# Nanobody edits against a putative pterin-4-alpha-carbinolamine dehydratase

The starting design was a 125-residue nanobody lying against a helical face of a putative pterin-4-alpha-carbinolamine dehydratase from Microbacteriaceae. All structures and binding outcomes here were computed, not measured.

Target sequence: MTRPQTLSPAETSDELRGSAFRHASGALSGSFRTPDFATGARLVALVAEIAEAMNHHPDVTLGWGSVTFALTSHDAGGVTARDLELARRISAAAKELGIEPESSSGG

Starting design: DVQLVESGGGSVQAGGSLRLSCAASGKNDFFFLMGWFRQAPGKEREGVAAGSRISGKTYYADSVKGRFTVSLDNAENTVYLQMNSLKPEDTALYYCAASLLYDEDFLKNPPDDYWGQGTQVTVSS

This is the structural model for those sequences.
Amino acid sequence: MTRPQTLSPAETSDELRGSAFRHASGALSGSFRTPDFATGARLVALVAEIAEAMNHHPDVTLGWGSVTFALTSHDAGGVTARDLELARRISAAAKELGIEPESSSGG
Amino acid sequence: DVQLVESGGGSVQAGGSLRLSCAASGKNDFFFLMGWFRQAPGKEREGVAAGSRISGKTYYADSVKGRFTVSLDNAENTVYLQMNSLKPEDTALYYCAASLLYDEDFLKNPPDDYWGQGTQVTVSS
Repeated sequence: MTRPQTLSPAETSDELRGSAFRHASGALSGSFRTPDFATGARLVALVAEIAEAMNHHPDVTLGWGSVTFALTSHDAGGVTARDLELARRISAAAKELGIEPESSSGG
Repeated sequence: DVQLVESGGGSVQAGGSLRLSCAASGKNDFFFLMGWFRQAPGKEREGVAAGSRISGKTYYADSVKGRFTVSLDNAENTVYLQMNSLKPEDTALYYCAASLLYDEDFLKNPPDDYWGQGTQVTVSS
């Protein structure tokens, strides 16, 4: 059984390189540019299903032209491997829908 | 544990139709892709058709385009394959497969995990 262990920004940097997600302040944060509100809402609905399947849930901010996901493991007090996995799945869903990251670590 | 269970196989005359279904049961995972592969005696396994739960896009091998239709029931974690205008060359063991990640080349890059046991389709001339 793998115990959840927090990861530092240095420990996550390779996996996050070029992704929409940045690791800072004990969380992963990723923003995606959307062409309309409905597209963002569609991504949020899919991410909700993924989160329920993983039993690991993001904080979400949905706006007119963007959607932002914040991921952290509250029980661990920081970022864990489950946050990285959820970020990976969110990024994959966005890519398939043609939703581009807003720009982060110089993509 | 997740199980993929196929049904609907059988024997049919050339020109006939069959409908395959495959349901995922057990722990509830979110599959980005579900689809169908087949293997005829003496041949390598090949991808047939697949659908994405994310985009709704469907993918087909050239040999079945226009004759086969894949569809997904996301609420039931089920993928269907409607096979029309069947030919003797379609005779094979048909397998359901699923992936937790998107791969636009799913039919060429079969997943390592999440496979059904297969259902036999036999098309007589």

Numbering is sequential along each chain rather than by antibody convention, and residues are the binder's unless marked as the target's.

In CDR1, F30 rested on target E49 and I50, and F32 on target I50, R89, A92 and A93. In CDR2, I54 nestled among target L46, A93, E96 and L97, with a backbone hydrogen bond to target R42. R53 formed a salt bridge with target E49. S52 and S55 hydrogen-bonded to target E96, which Y102 of CDR3 also leaned against.

## Round 1: N28D/L100H

Given N28D/L100H, the variant was expected to surpass the starting design in binding, and it became the baseline. N28 had only grazed target A53, and L100 target R89. D28 made a backbone-to-backbone hydrogen bond with that alanine and a salt bridge with that arginine, which H100 also lay against and hydrogen-bonded. Polar partners probably suited the arginine's charge, though neither edit was isolated.

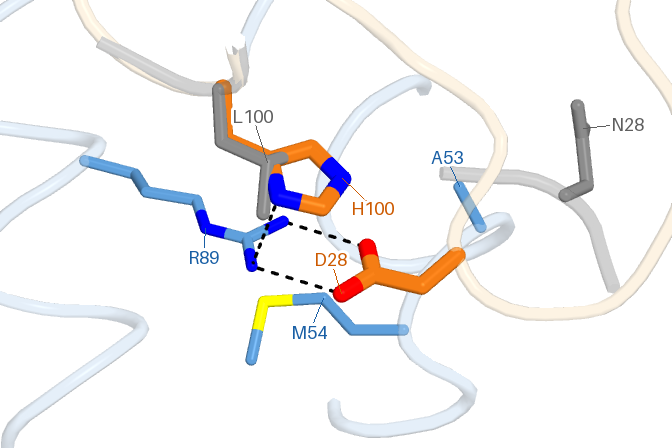
N28D/L100H near target A53, M54 and R89 (blue), with old side chains (gray) overlaid on the pose of the new (orange). These views use one predicted model apiece and draw its polar contacts as dashes; a bond that most other predictions lack is treated as absent in the text.

## Round 2: F32L/I54V

F32L/I54V was predicted to be roughly binding-neutral and was not kept. Of F32's partners, L32 retained only target A92. V54 lost target A93 but made a backbone hydrogen bond to target R42, and R53's salt bridge disappeared. New packing, D28 against target M54 and F30 against target L46, may have compensated.

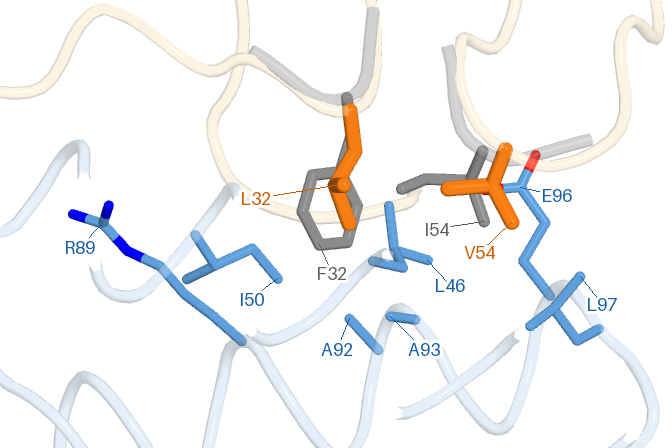
F32L/I54V among target L46, I50, A92 and A93.

## Round 3: R53S/Y102R

Edited by R53S/Y102R, the binder was predicted to bind far less strongly, so the baseline stayed. No reliable pose emerged. Serine could not reproduce R53's salt bridge with target E49, and arginine replaced the ring lying on target E96, but the cause remained unresolved.

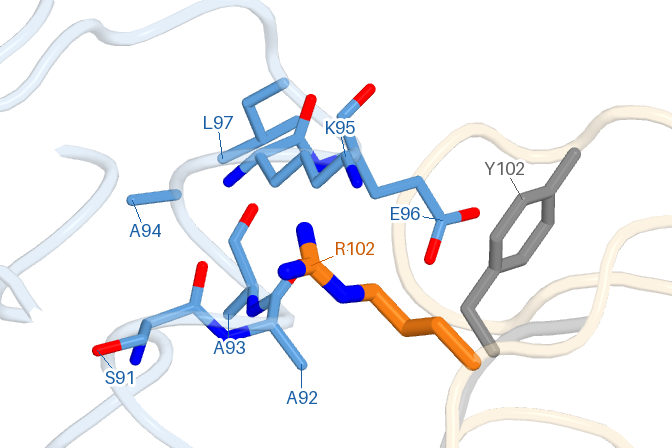
Y102R, laid onto the earlier pose, near target K95 and E96.

## Round 4: S55L/Y102H

The S55L/Y102H variant lost much of its predicted affinity and was dropped. It could not be placed with confidence. Leucine lacked the hydroxyl that S55 had offered target E96, while histidine put a smaller, more polar ring in place of Y102. Either could have mattered.

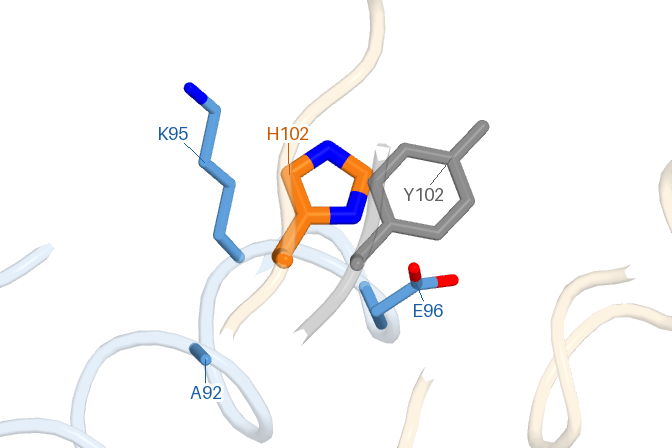
Y102H beside target A92, K95 and E96.

## Round 5: Y102F/D113Y

Assessed for binding, Y102F/D113Y was predicted to hold about as strongly as the baseline, which stayed. F102 covered target E96 as tyrosine had, suggesting that the hydroxyl was dispensable. Position 113 in CDR3 made no lasting contact before or after.

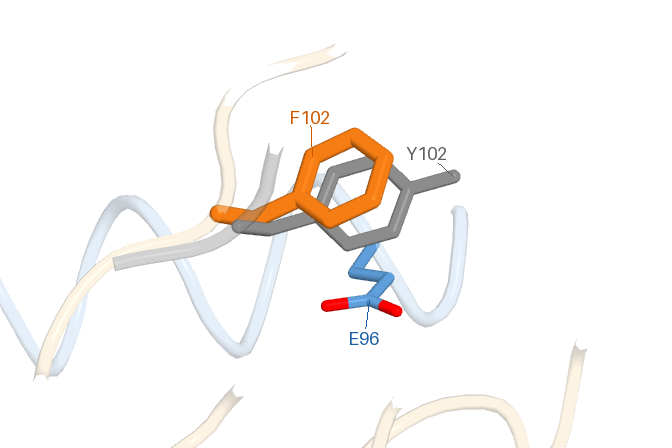
Y102F beside target E96.

## Round 6: S52T/I54F

With S52T/I54F, the variant was expected to fall far short of the baseline and was discarded. T52 preserved the hydrogen bond to target E96. F54 made a backbone hydrogen bond there too, but its packing shrank to target L46 alone. R53's salt bridge vanished, while Y102 reached target K95. The phenyl ring may have been too bulky for I54's niche.

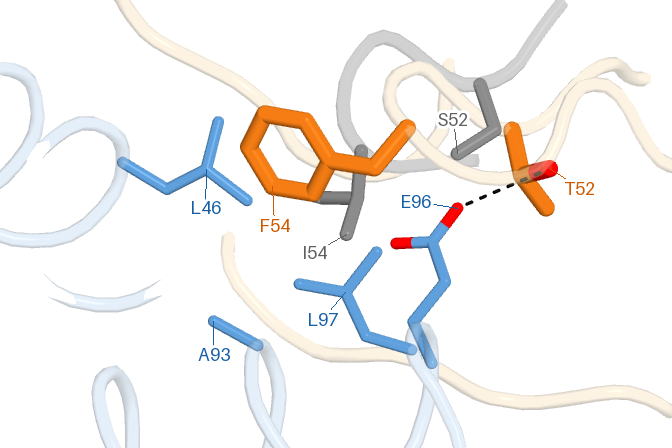
S52T/I54F among target L46, A93, E96 and L97.

## Round 7: L101M/Y102I

L101M/Y102I helped predicted binding and joined N28D/L100H in the baseline. M101 kept leucine's packing against target R88 and R89 and added target A92, while I102 still rested on target E96. Better nonpolar fit along CDR3, perhaps through methionine's flexible reach, apparently outweighed losing R53's salt bridge and S55's backbone hydrogen bond. The edits' separate shares were unknown.

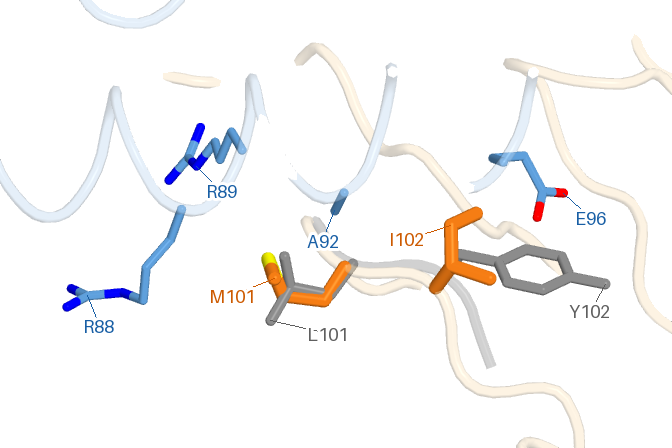
L101M/Y102I beside target R88, R89, A92 and E96.

## Round 8: D28Q/F32E

After D28Q/F32E, the binder was expected to bind far less strongly, and the baseline stood. Q28 merely brushed target A53, and the salt bridge with target R89 passed from D28 to E32. F32's packing was gone, and a carboxylate probably suited that largely nonpolar patch poorly. New backbone hydrogen bonds, F30 to target R89 and I54 to target R42, did not compensate.

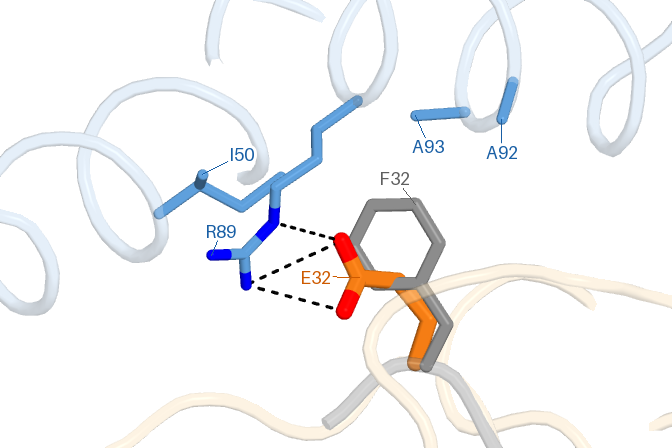
F32E among target I50, R89, A92 and A93.

## Round 9: F30R/I102H

The F30R/I102H variant suffered a large loss of predicted affinity and was set aside. Without a dependable pose, its contacts were unknown. Both edits put more polar side chains at packing sites, F30's on target E49 and I50, and I102's on target E96.

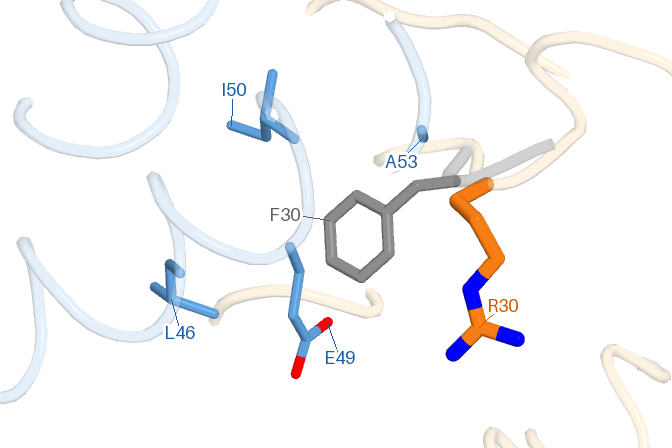
F30R near target L46, E49, I50 and A53.

## Round 10: H100D/M101V

Modelled binding for H100D/M101V was far weaker than for the baseline, which remained. D100 gave up histidine's hold on target R89 and bridged to target R88, but sat near the like charge of target E85. The shorter V101 only skimmed target R88. Repulsion and lost packing plausibly both contributed, despite the return of R53's salt bridge.

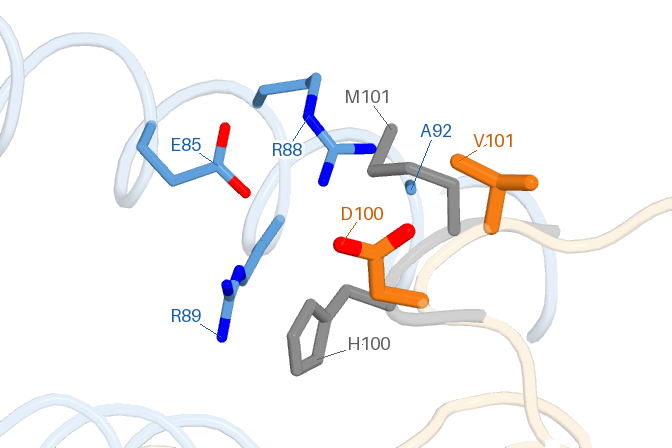
H100D/M101V beside target E85, R88, R89 and A92.

## Round 11: D29Y/S52P

Given D29Y/S52P, binding was expected to fall well below the baseline's, and neither edit was kept. The pose was uncertain. D29 in CDR1 had scarcely met target A53, whereas S52 had hydrogen-bonded to target E96. Proline removed that hydroxyl and may have distorted CDR2, though the tyrosine could also have interfered.

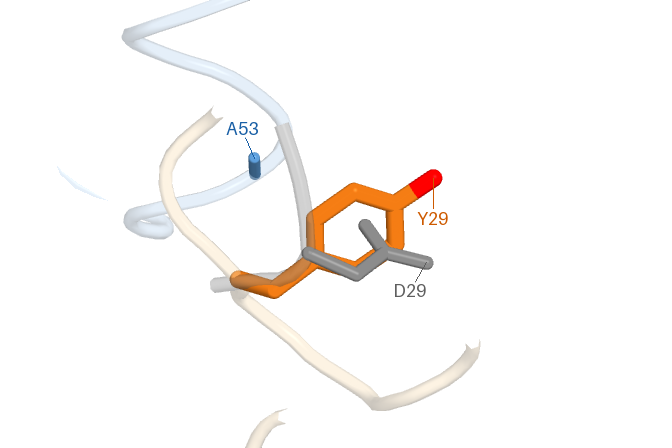
D29Y, laid onto the earlier pose, near target A53.

## Round 12: D28Y/F32L

D28Y/F32L severely hindered predicted binding and was rejected. No convincing placement was found. Tyrosine removed the charge paired with target R89, and leucine offered less surface than F32. Round 2 had tolerated F32L, which cast suspicion on D28Y, although the accompanying residues differed.

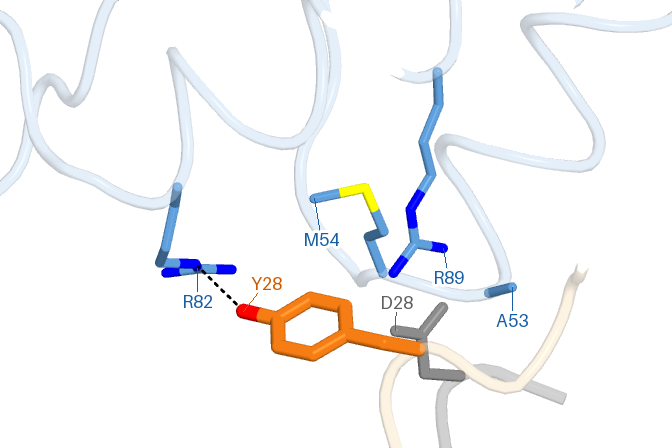
D28Y near target A53, M54, R82 and R89.

## Round 13: D29T/D113Y

Carrying D29T/D113Y, the binder was predicted to bind less strongly, leaving the baseline unchanged. T29 grazed target A53 as aspartate had, and position 113 still lacked a steady partner. The contacts did not explain the decline.

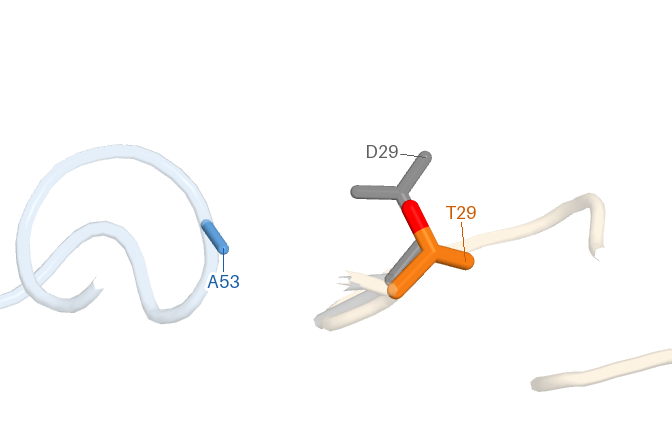
D29T beside target A53.

## Round 14: F32V/S52T

The F32V/S52T variant shed much of its computed affinity and went no further. V32, presumably too short, held none of F32's contacts. T52 hardly reached target E96, where S55 traded packing for a backbone hydrogen bond. Threonine had kept its bond in round 6, so its fit seemed to depend on context.

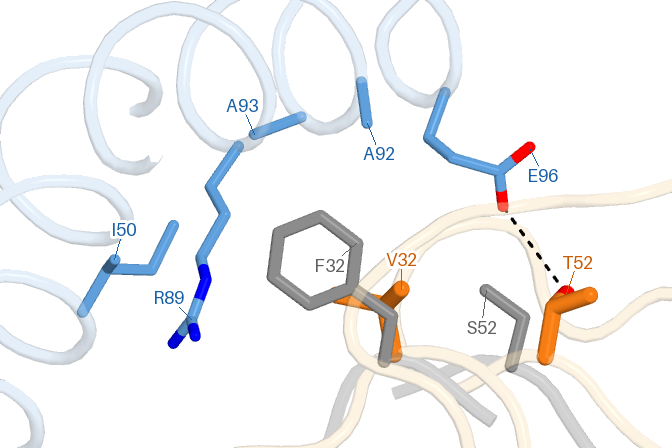
F32V/S52T near target I50, R89, A93 and E96.

## Round 15: D28G/F32A

When D28G/F32A was assessed, predicted binding was far weaker than the baseline's, and the pair was dropped. G28 lost the salt bridge to target R89 and the backbone bond to target A53. A32 made no sustained contact where the ring had packed. These losses probably outweighed R53's restored salt bridge.

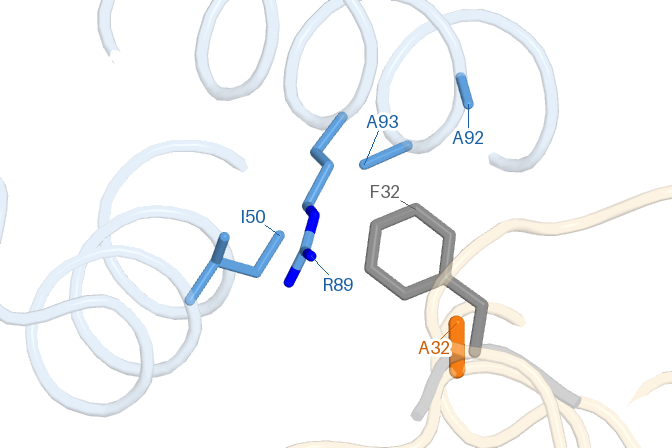
F32A among target I50, R89, A92 and A93.

## Round 16: F32Q/I54W

With F32Q/I54W, the variant was expected to trail the baseline by a wide margin and was not adopted. It had no trustworthy pose. Glutamine may have been too polar for F32's patch around target I50, and tryptophan too large for I54's place by target L46 and L97.

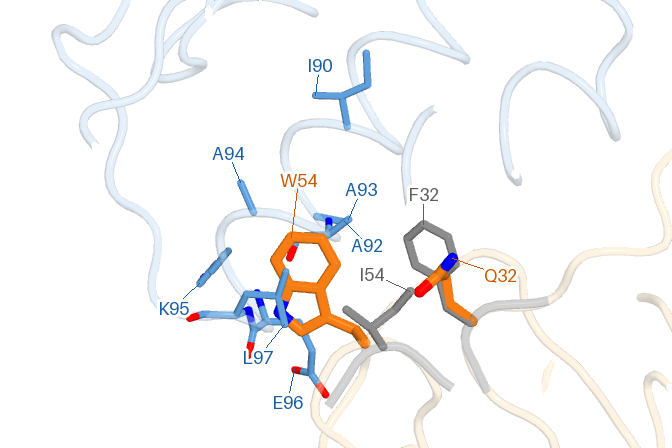
F32Q/I54W, laid onto the earlier pose, near target A92, A93, E96 and L97.

## The design with N28D/L100H/L101M/Y102I

The best design came from round 7. It was predicted to bind far better than the start, with a confidently modelled interface.

Final design: DVQLVESGGGSVQAGGSLRLSCAASGKDDFFFLMGWFRQAPGKEREGVAAGSRISGKTYYADSVKGRFTVSLDNAENTVYLQMNSLKPEDTALYYCAASHMIDEDFLKNPPDDYWGQGTQVTVSS

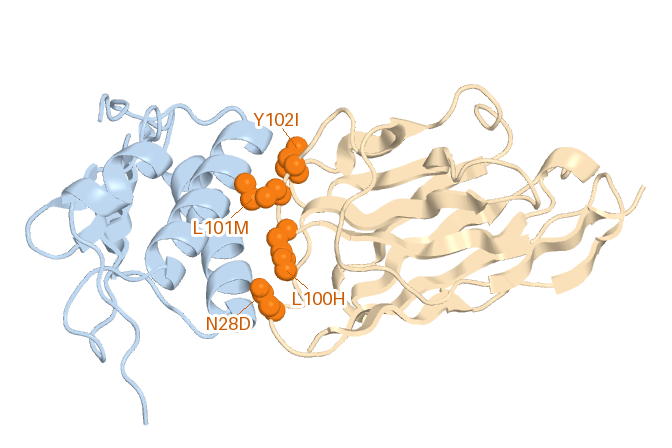
The final complex, target pale blue and binder pale orange, with N28D/L100H/L101M/Y102I as orange spheres.

The predictions favored a hydrophobic center: F30 and F32 around target I50, and a medium aliphatic residue at 54 against target L46 and L97. Around it, they favored D28 and H100 together at target R89, and serines at 52 and 55 for target E96. In CDR3, they preferred M101 along target R88, R89 and A92, paired with I102 on target E96. R53's salt bridge appeared dispensable.

Because edits came in pairs, the warnings remained inferences. The predictions disfavored small or polar residues at 32, aromatics at 54, losing the acid at 28 or either serine, an acid at 100 with a shortened 101, and arginine or histidine replacing the packing residues at 30 and 102, even beside target glutamates.